# A nanobody against Stage V sporulation protein S

The surface covered by this nanobody lay mostly on two helices of the bacterial Stage V sporulation protein S, together with a strand and loop near the start of its chain. It offered small hydrophobic side chains, exposed backbone and a rim of charges.

The target sequence: MEVLRVASSSNPKSVAGAIAAVLEQDKQVELLAVGAGAVNQAVKSIAVTRGYVAPKGIELLTMIAFAKIEIDGNEKTAIKFLVEAR

The starting nanobody: QVQLQESGGGLVQAGGSLRLSCAASGSTISGYVMGWYRQAPGKQRELVAVIYKRYTFYADSVKGRFTISRDNAKNTVYLQMDSLRPEDTAVYYCNAQNLQYDDDDYWGQGTQVTVSS

Every structure and binding effect here came from a model, and none should be taken as an experimental finding. Residues were numbered sequentially along each chain, without an antibody numbering scheme. In each round, a script made substitutions in the parent sequence, the best design up to that point.

## CDR2 and the helical face

We began with F57I. The nanobody's F57, in CDR2, lay across both helices, touching target residues A20, A21, E24, Y52, V53 and K56. Predicted affinity fell sharply. Isoleucine kept only A20, A21 and K56, and the binder's distant D105 lost its hold on target N11. A short, branched side chain probably could not span what the ring had covered.

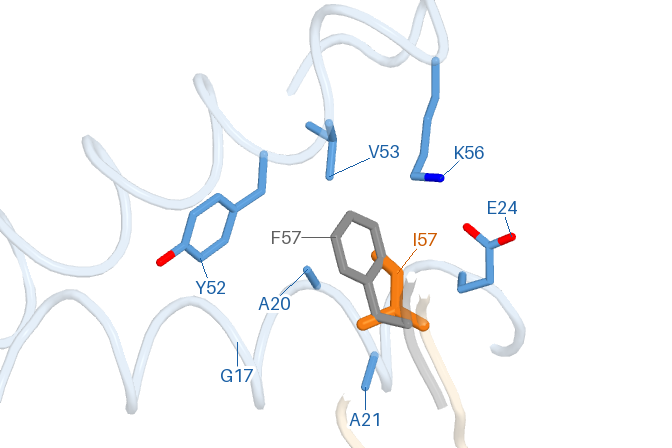
F57I beside target A20, A21, Y52 and K56, with the old side chain gray, the new one orange and target residues blue, as in all close-ups. Dashes in these pictures mark polar contacts in a single prediction; the description keeps to bonds found in a majority of the models.

The next round tried F57M at that same ring between the helices. This design was expected to be a weaker binder. Methionine reached target A20, A21, E24 and Y52 but missed V53 and K56. Its length may have helped, though a flexible chain seemed a poor stand-in for a flat, rigid face.

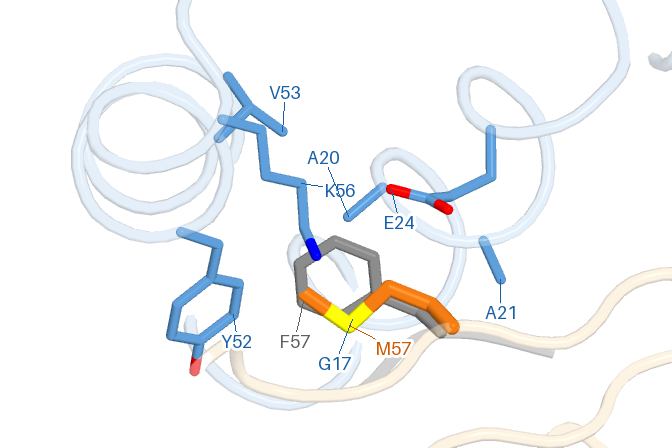
F57M among target A20, A21, E24, Y52, V53 and K56.

## CDR3 along the strand and loop

D103W changed a CDR3 residue whose backbone hydrogen-bonded to target S9. The substitution was predicted to diminish binding. Tryptophan rested against target A7 and the hydrogen bond disappeared, suggesting that its bulk had shifted the loop.

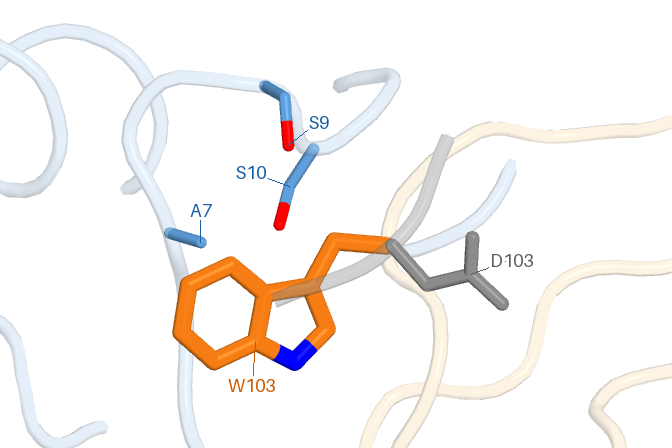
D103W near target A7, S9 and S10.

Then came L99V. The binder's L99 touched target L4 and shared a backbone hydrogen bond with R5. Predicted affinity rose, and this design became the parent sequence. Valine kept both interactions, while the binder's Q97 gained contact with target S10 and its D102 formed a salt bridge with R5. Valine favors an extended backbone, so it may have steadied CDR3 alongside the target's strand.

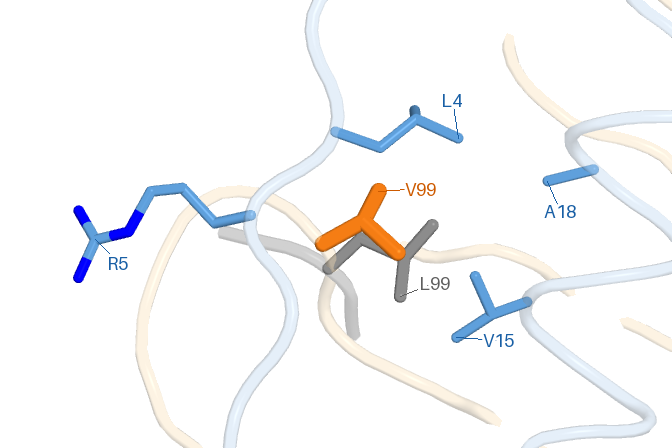
L99V with target L4, R5, V15 and A18.

D104N removed the charge from a CDR3 aspartate that hydrogen-bonded to target S9. Predicted binding hardly moved, and the parent sequence stayed. Asparagine only grazed S9, so that bond apparently contributed little.

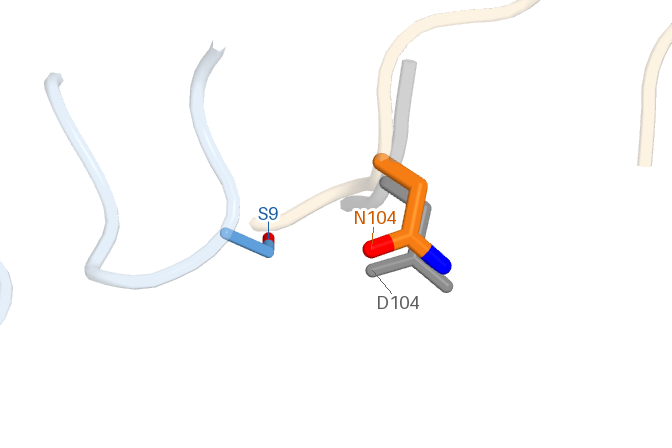
D104N next to target S9.

## Polar contacts and the helical face

Back in CDR2, R54N replaced an arginine that formed a salt bridge with target D26. The model saw no real difference. Asparagine lost the bridge and just brushed target Q25. Salt bridges at a rim are often worth little, because water competes for both partners.

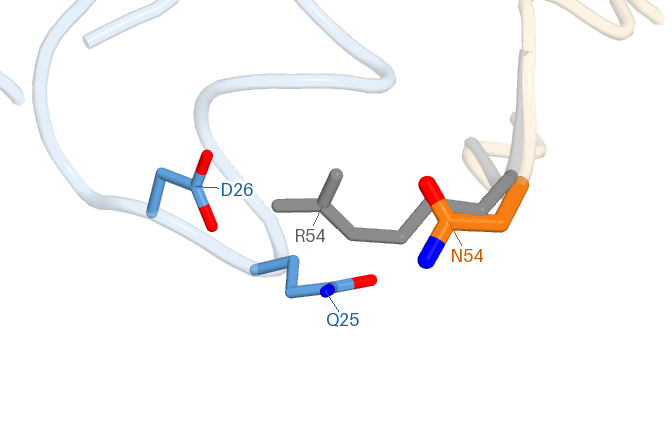
R54N near target Q25 and D26.

F57K returned to the ring, which in this parent sequence touched target A20, A21, E24, Y52 and K56. The design was less likely to bind, by the model. Lysine lay along target G17, A20, A21 and Y52, but brought its positive charge near K56, whose salt bridge with the binder's D60 was lost. Repulsion probably added to the cost of losing the ring.

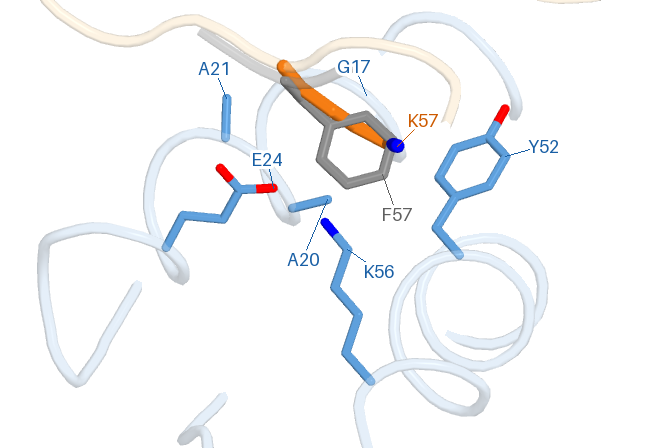
F57K among target G17, A20, A21, Y52 and K56.

In CDR3, D102Q altered the residue that touched target A7 and paired with the charge of R5. Predicted affinity held level. Glutamine gave up the salt bridge, hydrogen-bonded to the backbone of target V6 and V34, and touched V6 and A7. It looked like an even trade, and was not carried forward.

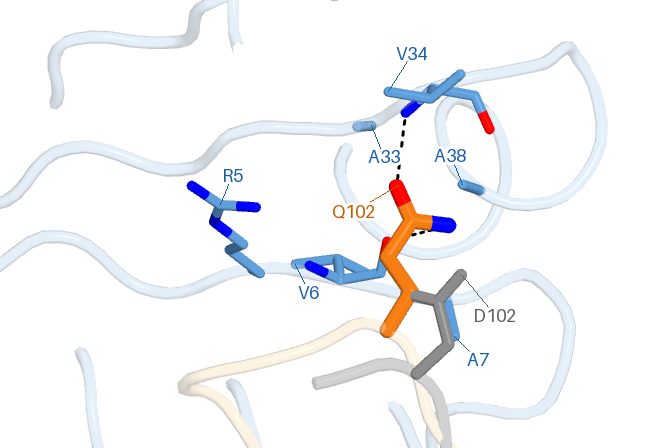
D102Q with target R5, V6, A7 and V34.

N95D put a charge at the base of CDR3, where asparagine hydrogen-bonded to target S14. The design was expected to bind about as well as its parent sequence, which remained in place. Aspartate, nearly identical in shape, kept the bond, so size may have mattered more than charge here.

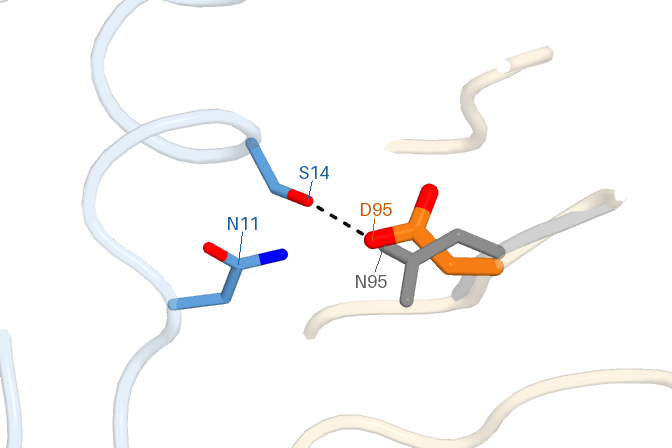
N95D beside target N11 and S14.

With R54L, the arginine paired with target D26 gave way to a hydrophobic residue. Predicted binding was essentially unchanged. Leucine made only a backbone hydrogen bond to target Q25, further evidence that the salt bridge was dispensable.

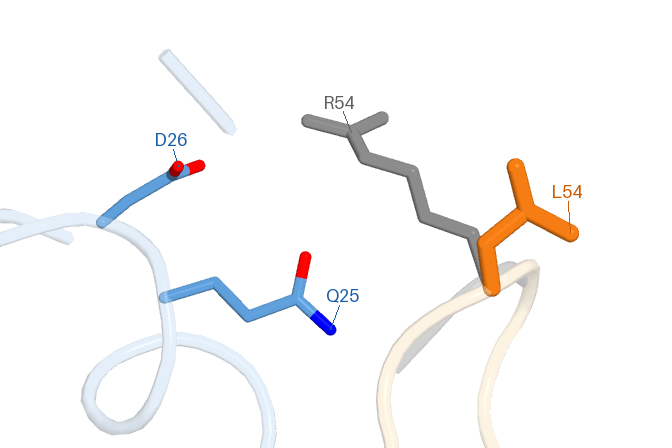
R54L near target Q25 and D26.

## Across CDR2 and CDR3

One round combined Y52H, R54Q and Y58N in CDR2. The binder's Y52 hydrogen-bonded to target E2 and touched L4 and V22, its R54 paired with D26, and its Y58 grazed K56. Together, the substitutions were predicted to weaken binding. Histidine held on to target E2 and L4 but lost V22, the other two new residues made only faint contact, and the binder's D60 lost its bridge to K56. Given the earlier tolerance at position 54, the tyrosines were the likelier losses, though neither was tested alone.

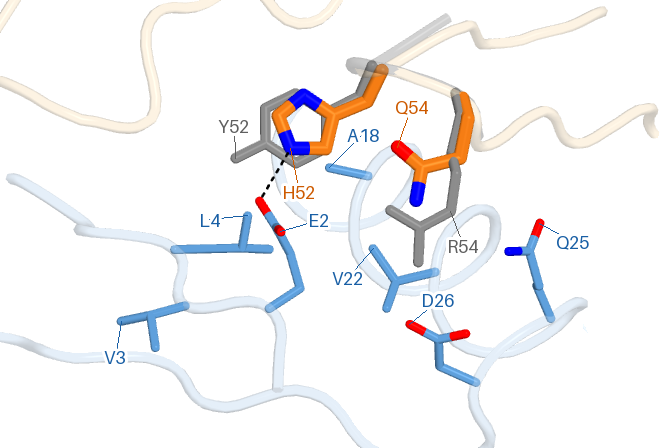
Y52H and R54Q with target E2, L4, V22, Q25 and D26.

Another combined T56I, Q97L and D103G. In CDR2, T56 brushed target A21 and E24. In CDR3, Q97 touched target S10, S14 and V15 and hydrogen-bonded to the backbone of N11, while D103 now only skimmed A7 and S9. The set was predicted to boost binding, and all three entered the parent sequence.

Isoleucine remained peripheral, leucine lay against target S14 and V15, and glycine made a backbone hydrogen bond to S10. The binder's Y37 and V50 gained contacts with the helix, although its N95 lost the bond to target S14 and its D102 the bridge to R5. Leucine may have suited V15, and glycine may have let the loop turn closer, but no single substitution could be credited.

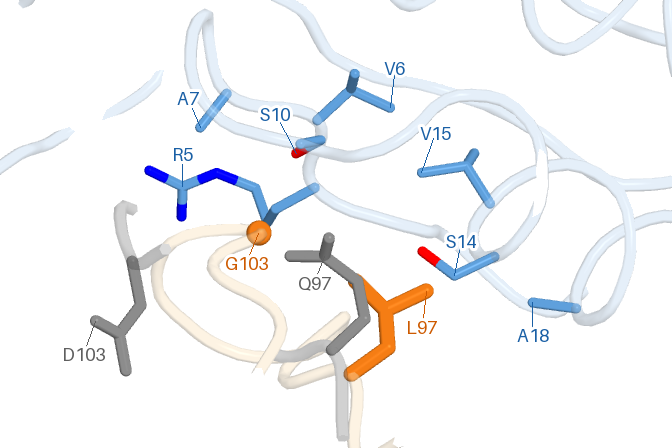
Q97L and D103G with target A7, S10, S14 and V15.

Y55H changed a CDR2 tyrosine that touched target E2, A21, V22, Q25 and D26 and hydrogen-bonded to D26. Predicted affinity stayed about the same, so tyrosine was retained. Histidine kept only E2, A21 and V22, which suggested that a ring over those residues was enough.

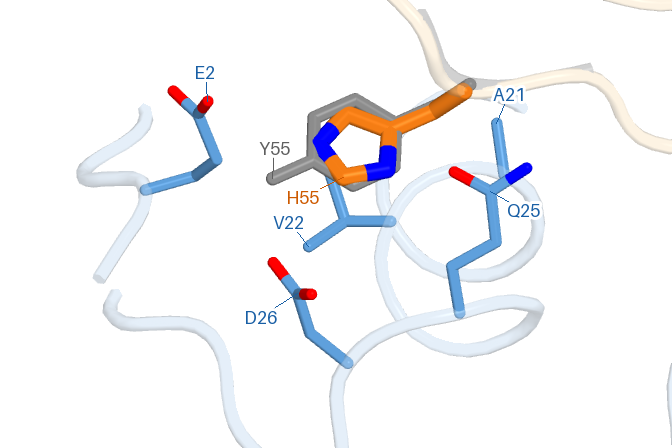
Y55H among target E2, A21, V22, Q25 and D26.

## Around the start of the helix

L97R replaced the CDR3 leucine resting on target S14 and V15. This design was expected to be a much weaker binder. Yet arginine kept both contacts and added hydrogen bonds to target S10, S14 and the backbone of N11. The contacts alone did not explain the drop; possibly those bonds could not repay the cost of stripping water from a charge beside V15.

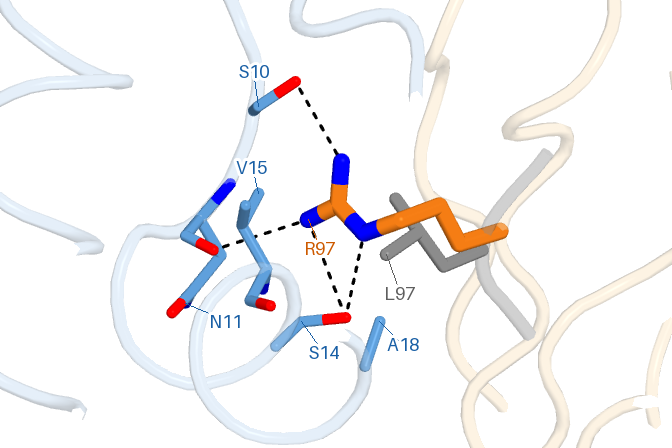
L97R with target S10, N11, S14 and V15.

Nearby, N95H enlarged a residue that by now only grazed target S14. Predicted affinity fell. Histidine touched and hydrogen-bonded to S14, but the binder's framework Y37 lost its contact and hydrogen bond with target K13, and its V50 lost A21. The ring may have wedged the surfaces apart, as the smaller aspartate had not.

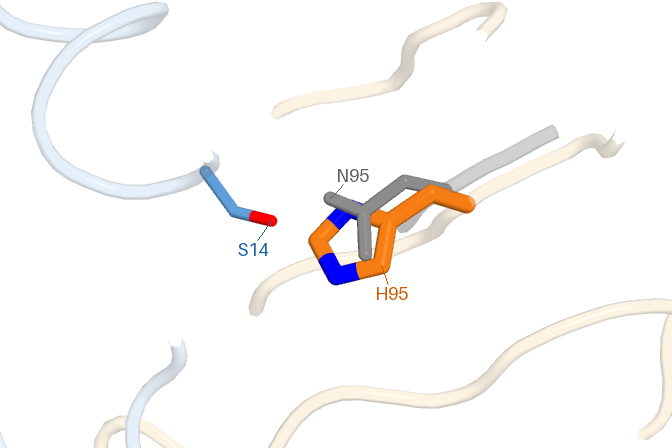
N95H beside target S14.

K53W, Y101W and G103D arrived together. The binder's K53 formed a salt bridge with target E2, while the backbones of Y101 and G103 hydrogen-bonded to target R5 and S10, respectively. By the model, the design was less likely to bind. All three interactions vanished: W53 only brushed E2, W101 found no lasting partner, and D103 skimmed the target's loop. Any of these losses could have contributed.

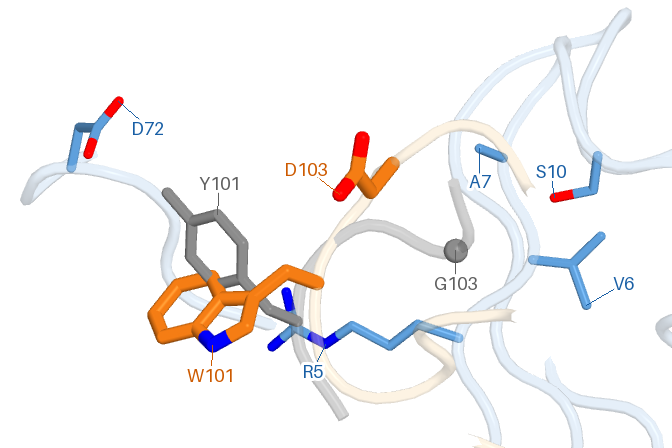
Y101W and G103D near target R5, V6, A7 and S10.

In CDR1, V33S changed a valine that sat against target A18. The substitution was predicted to strengthen binding and joined the parent sequence. Serine itself made little contact with A18, but the binder's Y52 regained target L4, N95 regained its bond to S14, and D105 touched N11. The binder's Y37 lost contact with S14, and D105 lost a hydrogen bond to it. Perhaps the smaller side chain let the neighboring loops settle more comfortably around the helix.

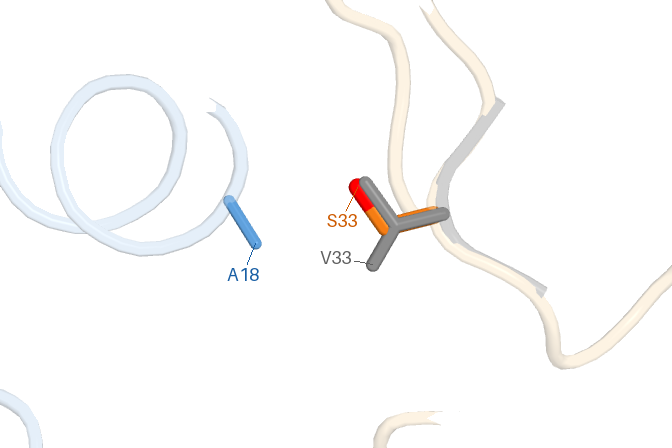
V33S facing target A18.

## The rim of CDR2

R54G removed the whole side chain that bridged to target D26. Predicted binding was little affected, and arginine stayed. Like leucine, glycine made a backbone hydrogen bond to target Q25, so this position seemed to need no particular side chain.

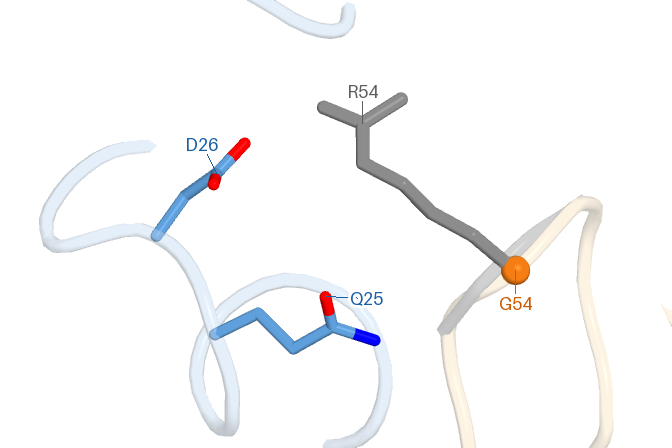
R54G near target Q25 and D26.

Y58F took the hydroxyl off a tyrosine that had only glancing contact with target K56. The model found it about as likely to bind as the parent sequence. Phenylalanine was just as marginal, and the hydroxyl had apparently done little at the interface.

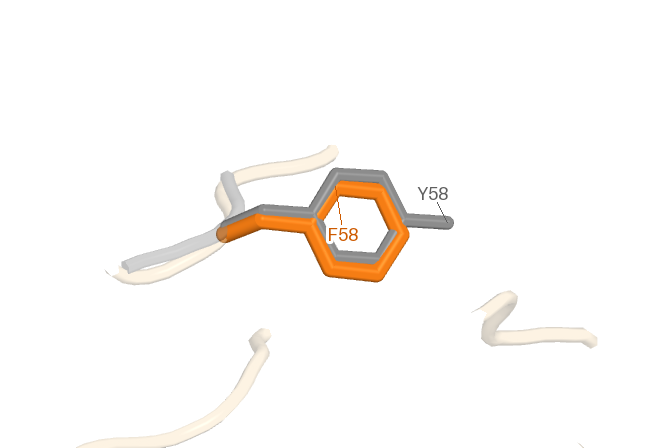
Y58F, with no target residue close enough to be drawn.

## The whole interface

The best design overall carried V33S, T56I, Q97L, L99V and D103G. It was expected to be a far stronger binder than the starting nanobody, and its interface was predicted with confidence.

Its sequence: QVQLQESGGGLVQAGGSLRLSCAASGSTISGYSMGWYRQAPGKQRELVAVIYKRYIFYADSVKGRFTISRDNAKNTVYLQMDSLRPEDTAVYYCNALNVQYDGDDYWGQGTQVTVSS

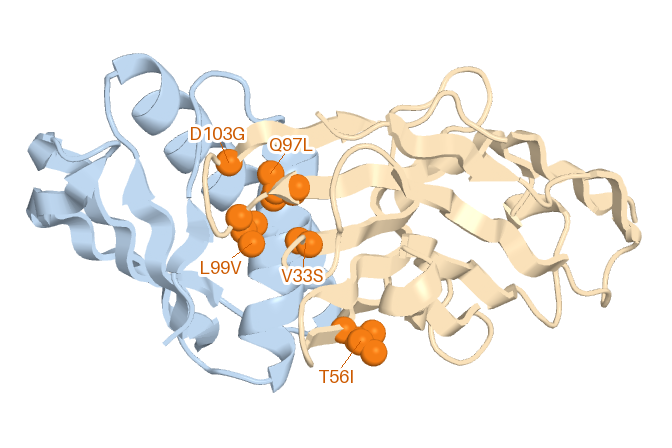
The final complex, with the target pale blue, the binder pale orange and side chains that differ from the start as orange spheres.

What, then, did this target want? On the helical face, the predictions favored an aromatic ring at binder position 57, spanning target A20, A21, Y52 and K56; isoleucine, methionine and lysine all fell short. They favored small serine at 33, opposite target A18, and accepted either tyrosine or histidine at 55. The binder's Y52 and K53 by target E2 seemed worth keeping, though they were changed only in combinations. Its framework Y37 and D60 held target K13 and K56, and several designs with lower predicted affinity lost one of those links.

In CDR3, the predictions favored valine at 99 against the target's strand, leucine over arginine at 97 beside V15, and a compact polar residue at 95. Glycine at 103 accompanied a close backbone fit to the target's loop, although its benefit was never isolated. Positions 54, 58, 102 and 104 tolerated the single substitutions tried. The things to avoid, by these predictions, were bulk at 95 or 103 and positive charge at 57 or 97, even where the new side chain offered extra hydrogen bonds.